# Mutating a minibinder against a Rhizobiaceae JAB domain protein

The target is a JAB domain-containing protein from Rhizobiaceae, and the sequence used here may be just one domain of it. Its binding site spans several strands and neighboring loops, with a mix of hydrophobic and charged side chains.

Target sequence: MDNIVLEWQPAKFVLIHLDCLKKMSRYTRGSERDREAGGIFLGNYRGLHTEITAITEPLPLDRRGRFVFDRNDPGHHQAARSAWTRSGRTTTFTGEWHTHPEDVPFPSSVDLGTWAELVKKSVDPLTFIILGWRSNWYGVGHGGRIYPARPVS

Starting minibinder, 92 residues: MLSKKQLLKLIRRAESYIEQLISRAKKSTTRQFLQKKLSSLYRLQRSVENGKNLDEAWSIIPDILTEAENKFLADNGNDDDFDFFFDFDDDD

The binder meets the site with its N-terminal loop, helix 1 and helix 3. These cover the target's nonpolar Val5, Phe13, Leu15 and Val152 and reach its charged Glu7, Lys12, Arg46 and Glu51.

All structures and outcomes here are computed predictions, not measurements. Each candidate is made from the current lead, initially the starting design, and compared with it. Mutations are always in the binder.

## Candidate 1: Lys9→Thr/Leu65→Gln

Binder Lys9, in helix 1, rests against target Val152, while Leu65, in helix 3, sits among target Ala11, Phe13 and His49. Predicted binding with Lys9→Thr/Leu65→Gln worsens, so the starting design stays.

Thr9 only grazes Val152, and Gln65 trades the leucine's packing for a hydrogen bond to the Ala11 backbone. Elsewhere, binder Arg13 settles against target Glu7, and binder Ser59 leaves target Arg46. A hydrogen bond may be poor compensation for lost nonpolar contact, though the pair does not reveal which mutation is responsible.

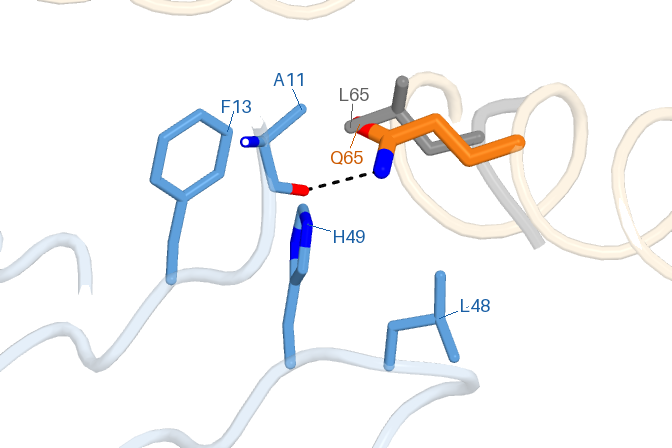
Leu65→Gln, with the old side chain in gray, the new one in orange, and target Ala11, Phe13, Leu48 and His49 in blue. Only one of the repeated predictions is pictured each time, with dashes for its possible hydrogen bonds; the text goes by what most predictions agree on, which may be fewer bonds.

## Candidate 2: Ser3→Thr/Glu69→Asp

Ser3, in the binder's N-terminal loop, has no lasting contact with the target. Glu69, in helix 3, forms a salt bridge with target Lys12. Ser3→Thr/Glu69→Asp seems to enhance predicted affinity, and this candidate becomes the current lead.

Thr3 brushes target Asp2, and Asp69 keeps the salt bridge. The shorter acid might hold Lys12 while giving up less side-chain freedom, but neither mutation can be credited alone.

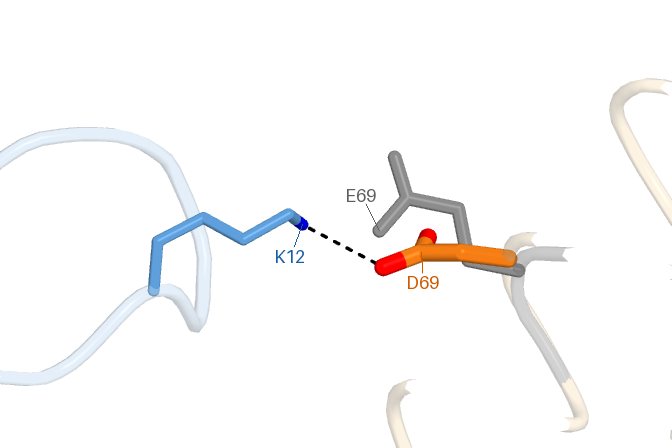
Glu69→Asp beside target Lys12.

## Candidate 3: Phe84→Leu

Phe84 lies in the binder's C-terminal loop and has no regular partner on the target. Modelled binding to the target after Phe84→Leu: unchanged, tentatively. The mutation is not kept.

Leu84 also stays clear of the target, which probably explains why the ring is dispensable. Binder Met1 gains contact with target Leu15, without evident benefit.

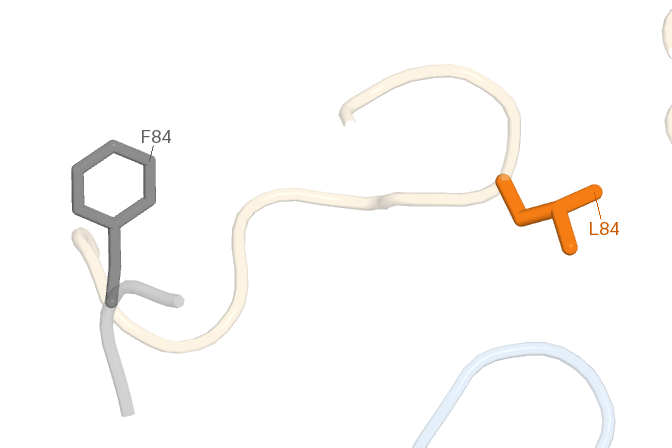
Phe84→Leu, with the old binder laid onto the new pose and no target residue near enough to draw.

## Candidate 4: Phe88→Asp

Binder Phe88, in the same loop, lies against target Pro10 in the starting design but has no consistent contact in the current lead. [Phe88→Asp] predicted binding outlook: likely neutral. The current lead stands.

Asp88 finds no partner either. Tolerance of an acid in place of an aromatic ring suggests that this position contributes little to the interface.

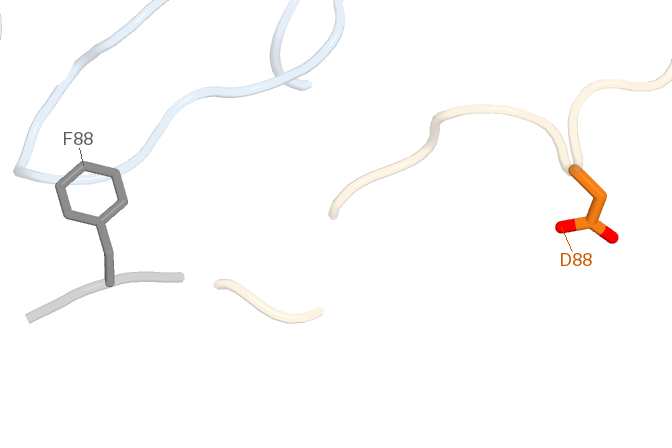
Phe88→Asp, with the old binder superimposed on the new pose and no target residue in drawing range.

## Candidate 5: Phe85→Leu

Phe85 is another binder loop residue without a persistent target contact. Computed binding with Phe85→Leu holds, and the current lead is retained.

Leu85 is equally uninvolved, so the smaller hydrophobic side chain presumably takes nothing from the interface.

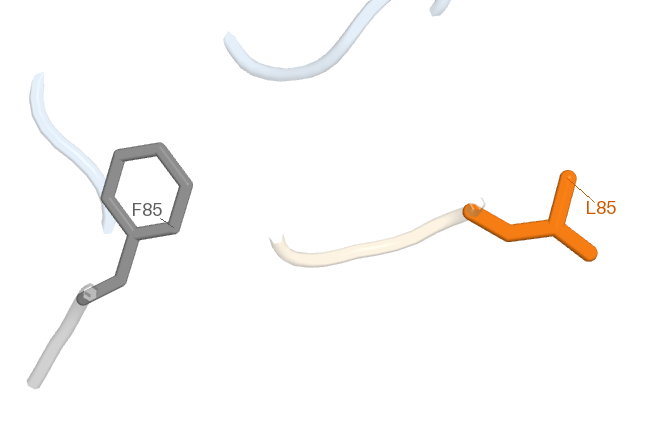
Phe85→Leu, with the old binder overlaid on the new pose and the target too distant to draw.

## Candidate 6: Asn53→Lys

Asn53 sits in the binder loop preceding helix 3 and does not reliably touch the target. Asn53→Lys seems to enhance modelled affinity. It joins Thr3 and Asp69 in the current lead.

Lys53 forms no lasting contact either, so the contacts do not explain the gain. An effect on loop conformation or overall charge is possible, but speculative.

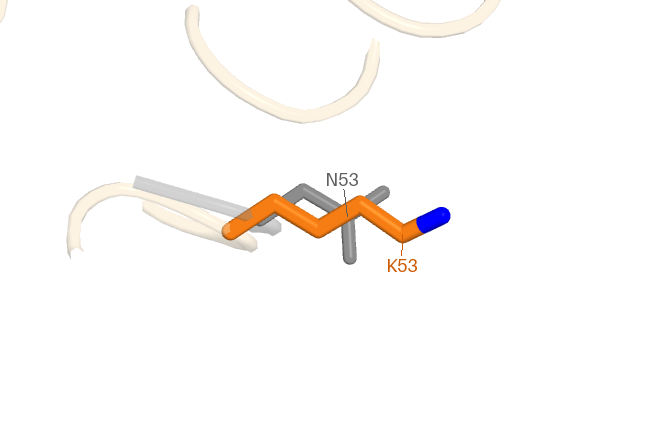
Asn53→Lys, with no target residue close enough to show.

## Candidate 7: Lys9→Val/Leu65→Ser

In the current lead, binder Lys9 both rests on target Val152 and hydrogen-bonds to its backbone. Binder Leu65 fits against target Ala11, Phe13 and His49. Predicted binding to the target after Lys9→Val/Leu65→Ser: sharply reduced. Both mutations are dropped.

Val9 only skims Val152, Ser65 scarcely reaches Ala11 and His49, and the binder changes position. Binder Leu10 loses Val152, while binder Arg13 moves onto it and approaches the like-charged target Arg150. Small, polar serine probably cannot cover the surface that leucine does, although this pair alone cannot separate the two mutations.

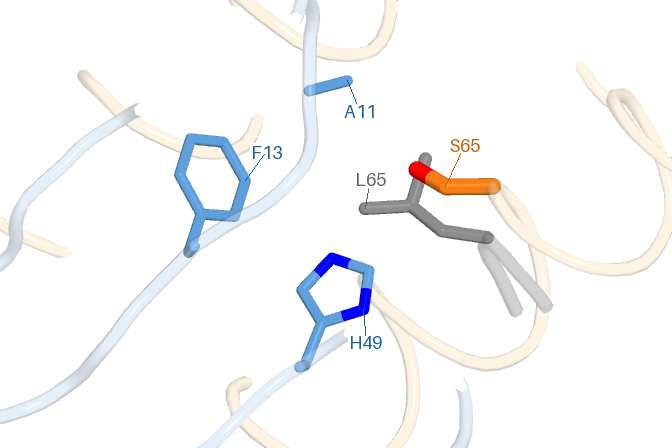
Leu65→Ser among target Ala11, Phe13 and His49.

## Candidate 8: Phe84→Leu

This mutation recurs, now in a binder carrying Lys53, where Phe84 still has no stable target contact. [Phe84→Leu] computed binding outlook: likely neutral. The current lead keeps its phenylalanine.

Leu84 again engages nothing on the target. The same result in two backgrounds supports the view that this position lies outside the interface.

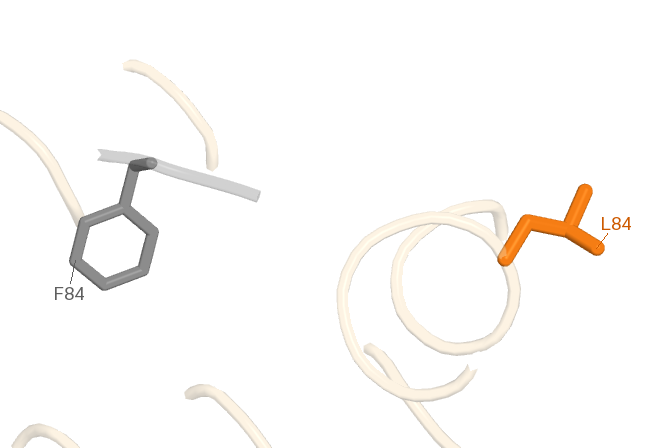
Phe84→Leu, with the old binder placed onto the new pose and no target residue close enough to appear.

## Candidate 9: Arg13→Lys/Thr66→Ser

Binder Arg13, in helix 1, lies along target Glu7 and Phe13 and forms a salt bridge with Glu7. Thr66, in helix 3, lightly touches target Arg46, Gly47 and His49. Predicted binding with Arg13→Lys/Thr66→Ser holds, and neither is carried forward.

Lys13 preserves the arginine's contacts and adds target Val152. Ser66 remains marginal, now also brushing target Leu48. Lysine offers a positive charge on a long aliphatic stem, as arginine does, which may be all this spot requires.

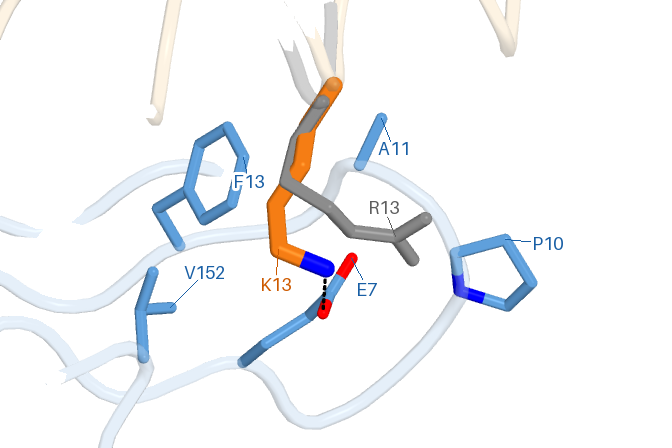
Arg13→Lys with target Glu7, Pro10, Ala11, Phe13 and Val152.

## Candidate 10: Leu2→Thr/Trp58→Lys

Leu2, in the binder's N-terminal loop, nestles against target Val5 and Leu15. Trp58, in helix 3, covers target Phe13, Leu15 and Glu51 and hydrogen-bonds to Glu51. Leu2→Thr/Trp58→Lys seems to diminish predicted affinity greatly, and the candidate is set aside.

Thr2 loses hold of the target, and Lys58 makes only glancing contact with Leu15 and Glu51. The binder is displaced, and its Met1 loses a backbone hydrogen bond to target Asn3. Lysine could in principle pair with Glu51, but no salt bridge appears. Lost hydrophobic coverage is the likely cause, with each mutation's share unknown.

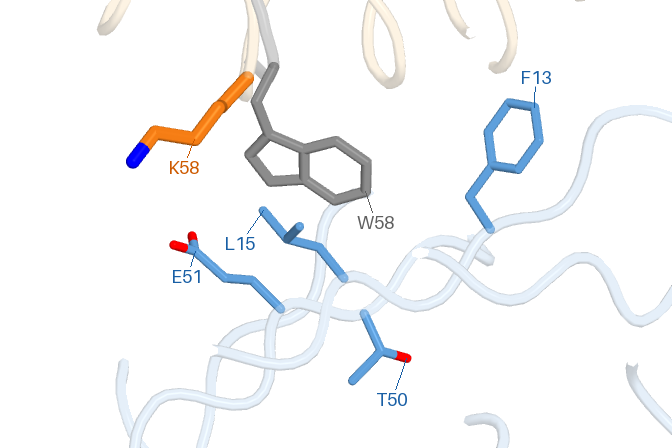
Trp58→Lys facing target Phe13, Leu15, Thr50 and Glu51.

## Candidate 11: Lys9→Leu

Binder Lys9 leans on target Val152 and donates a hydrogen bond to its backbone. Modelled binding to the target after Lys9→Leu: unchanged, tentatively. The current lead stays.

Leu9 gives up the hydrogen bond but lies against target Val152 and Ser153. Either that bond is worth little, or the added packing at the target's C-terminus may offset its loss.

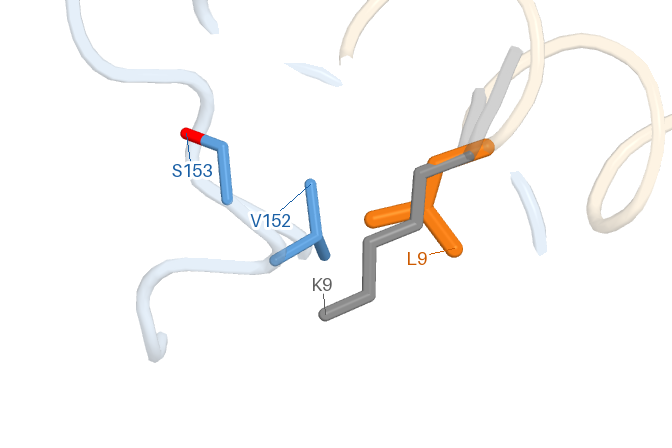
Lys9→Leu next to target Val152 and Ser153.

## Candidate 12: Lys9→Ile/Asp63→Glu

Binder Lys9 has its packing and hydrogen bond at target Val152, and Asp63, in helix 3, forms a salt bridge with target Arg46. [Lys9→Ile/Asp63→Glu] predicted binding outlook: likely neutral. The pair is not adopted.

Ile9 hardly reaches Val152, Glu63 no longer engages the target, and binder Leu10 also loses Val152. These interactions appear expendable here, perhaps because water competes well for polar groups at the edge of an interface.

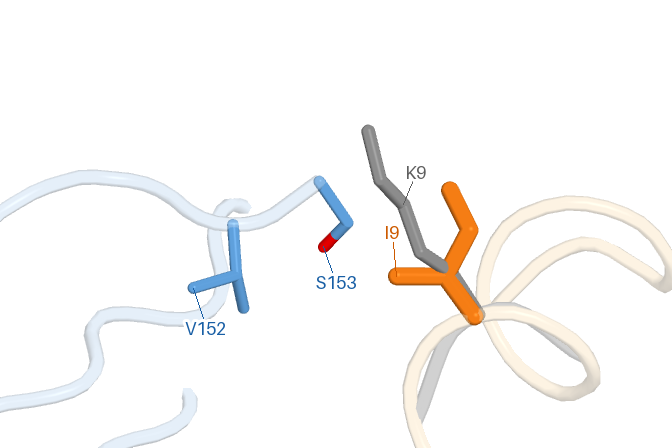
Lys9→Ile near target Val152 and Ser153.

## Candidate 13: Tyr17→Phe/Phe88→Glu

Binder Tyr17, in helix 1, sits against target Pro10 and Ala11 and hydrogen-bonds to target Lys12. Binder Phe88 has no regular partner. Computed binding with Tyr17→Phe/Phe88→Glu holds, leaving the current lead in place.

Phe17 keeps the packing without the hydrogen bond, and Glu88 stays unengaged. The ring at position 17 therefore seems to matter more than its hydroxyl.

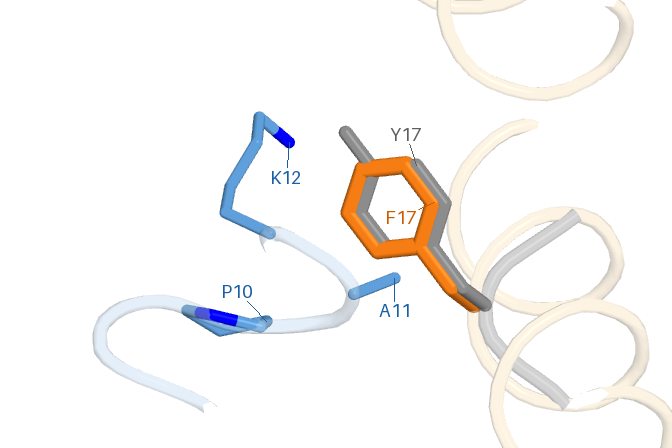
Tyr17→Phe alongside target Pro10, Ala11 and Lys12.

## Candidate 14: Lys9→Val

Valine replaces binder Lys9, the packing and hydrogen-bonding partner of target Val152, with no accompanying mutation. Lys9→Val seems to leave predicted affinity intact, and it is not kept.

Val9 makes only faint contact with target Val152 and Ser153. Because this is tolerated alone, the large loss in candidate 7 most likely stems from Leu65→Ser, by itself or in combination with the valine. That also casts suspicion on Leu65→Gln in candidate 1.

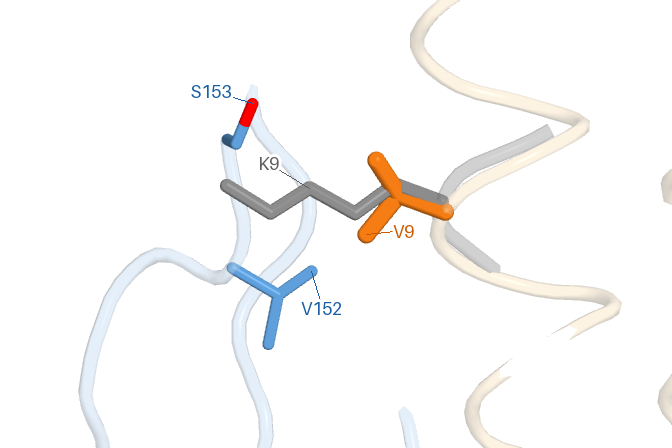
Lys9→Val beside target Val152 and Ser153.

## Candidate 15: Arg13→Lys/Ser59→Arg

Binder Arg13 pairs with target Glu7 and rests on target Phe13, while Ser59, in helix 3, touches target Arg46. Expected binding to the target after Arg13→Lys/Ser59→Arg: unchanged, tentatively. The current lead is retained.

Lys13 again keeps the salt bridge and packing and adds target Val152. Arg59 lies against Arg46, bringing like charges together, and the binder settles somewhat differently. Contact between the long side chains may offset their repulsion.

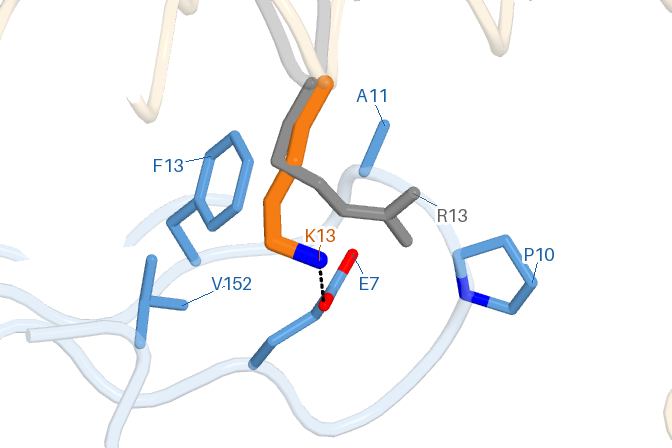
Arg13→Lys amid target Glu7, Pro10, Ala11, Phe13 and Val152.

## Candidate 16: Leu10→Trp

Binder Leu10, in helix 1, contacts target Val5, Phe13 and Val152. [Leu10→Trp] predicted binding outlook: likely strongly negative. The mutation is discarded.

Trp10 still meets Val5 and Phe13 but loses Val152, and the binder moves on the target. Binder Trp58 leaves Phe13 and picks up target Thr50, while binder Tyr17 loses its hydrogen bond to target Lys12. The indole is probably too bulky for a space that suits leucine, disturbing the fit of both helices.

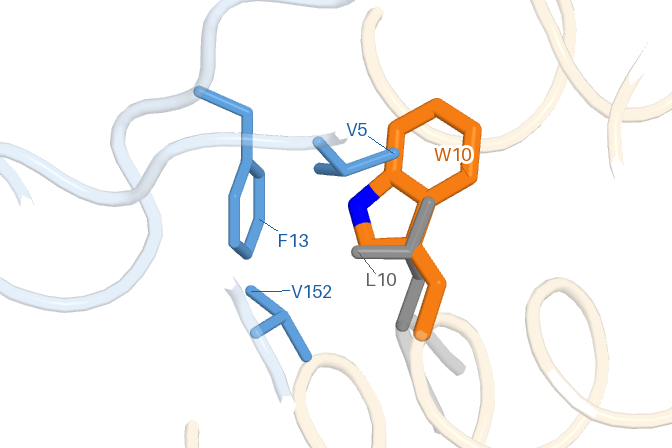
Leu10→Trp with target Val5, Phe13 and Val152.

## Candidate 17: Lys9→Arg

Arginine replaces binder Lys9, which touches target Val152 and hydrogen-bonds to its backbone. Predicted binding with Lys9→Arg holds, and the current lead is unchanged.

Arg9 stretches along target Val152 and Ser153 without the hydrogen bond. Since leucine and valine fare similarly, positive charge appears optional here.

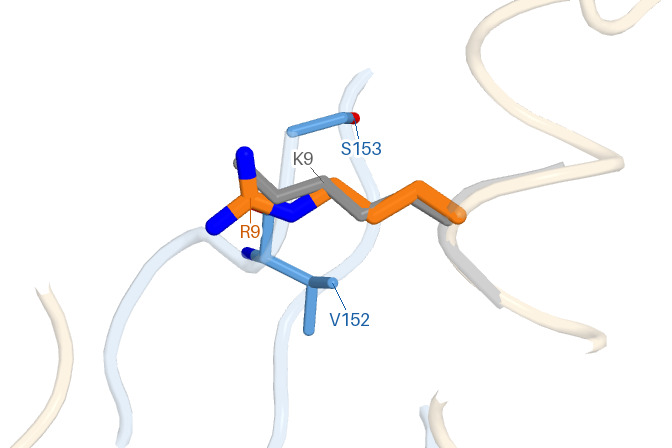
Lys9→Arg alongside target Val152 and Ser153.

## The final design

The best design overall is candidate 6, which carries Ser3→Thr/Asn53→Lys/Glu69→Asp. It is predicted to bind far better than the starting design, and its interface is modelled with confidence.

Final sequence: MLTKKQLLKLIRRAESYIEQLISRAKKSTTRQFLQKKLSSLYRLQRSVENGKKLDEAWSIIPDILTEADNKFLADNGNDDDFDFFFDFDDDD

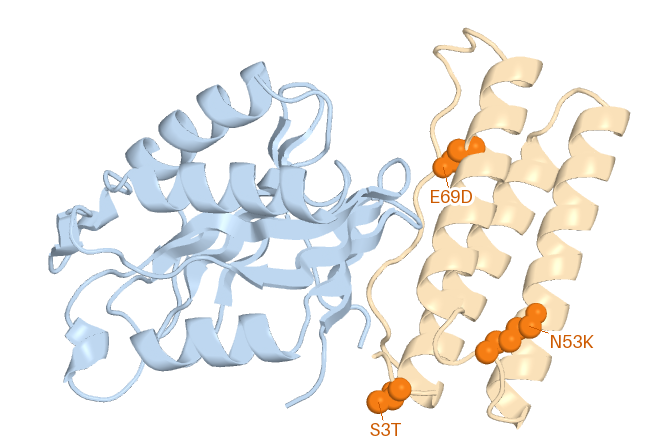
The whole final complex, with the target in pale blue, the binder in pale orange, and the side chains that differ from the start as orange spheres.

## What this target wants from a binder

The predictions favor well-fitted hydrophobic side chains over target Val5, Ala11, Phe13, Leu15 and His49. At binder position 10 they prefer leucine to the bulkier tryptophan, and at 65 leucine appears preferable to polar serine or glutamine. They also favor keeping binder Leu2 and Trp58, though these are tested only together.

Around that core, the favored designs keep arginine or lysine at binder position 13 for target Glu7, an aromatic ring at 17 for target Pro10 and Ala11, and an acid at 69 for target Lys12. Binder Asp69 and Thr3 are favored as a pair, and Lys53 is favored for reasons the contacts do not reveal.

Binder position 9 accepts several side chains, and the mutations tried at 59, 63, 66, 84, 85 and 88 appear in candidates with little predicted change. What the predictions disfavor is disturbing the hydrophobic core, whether by making its side chains smaller and more polar or by overfilling it.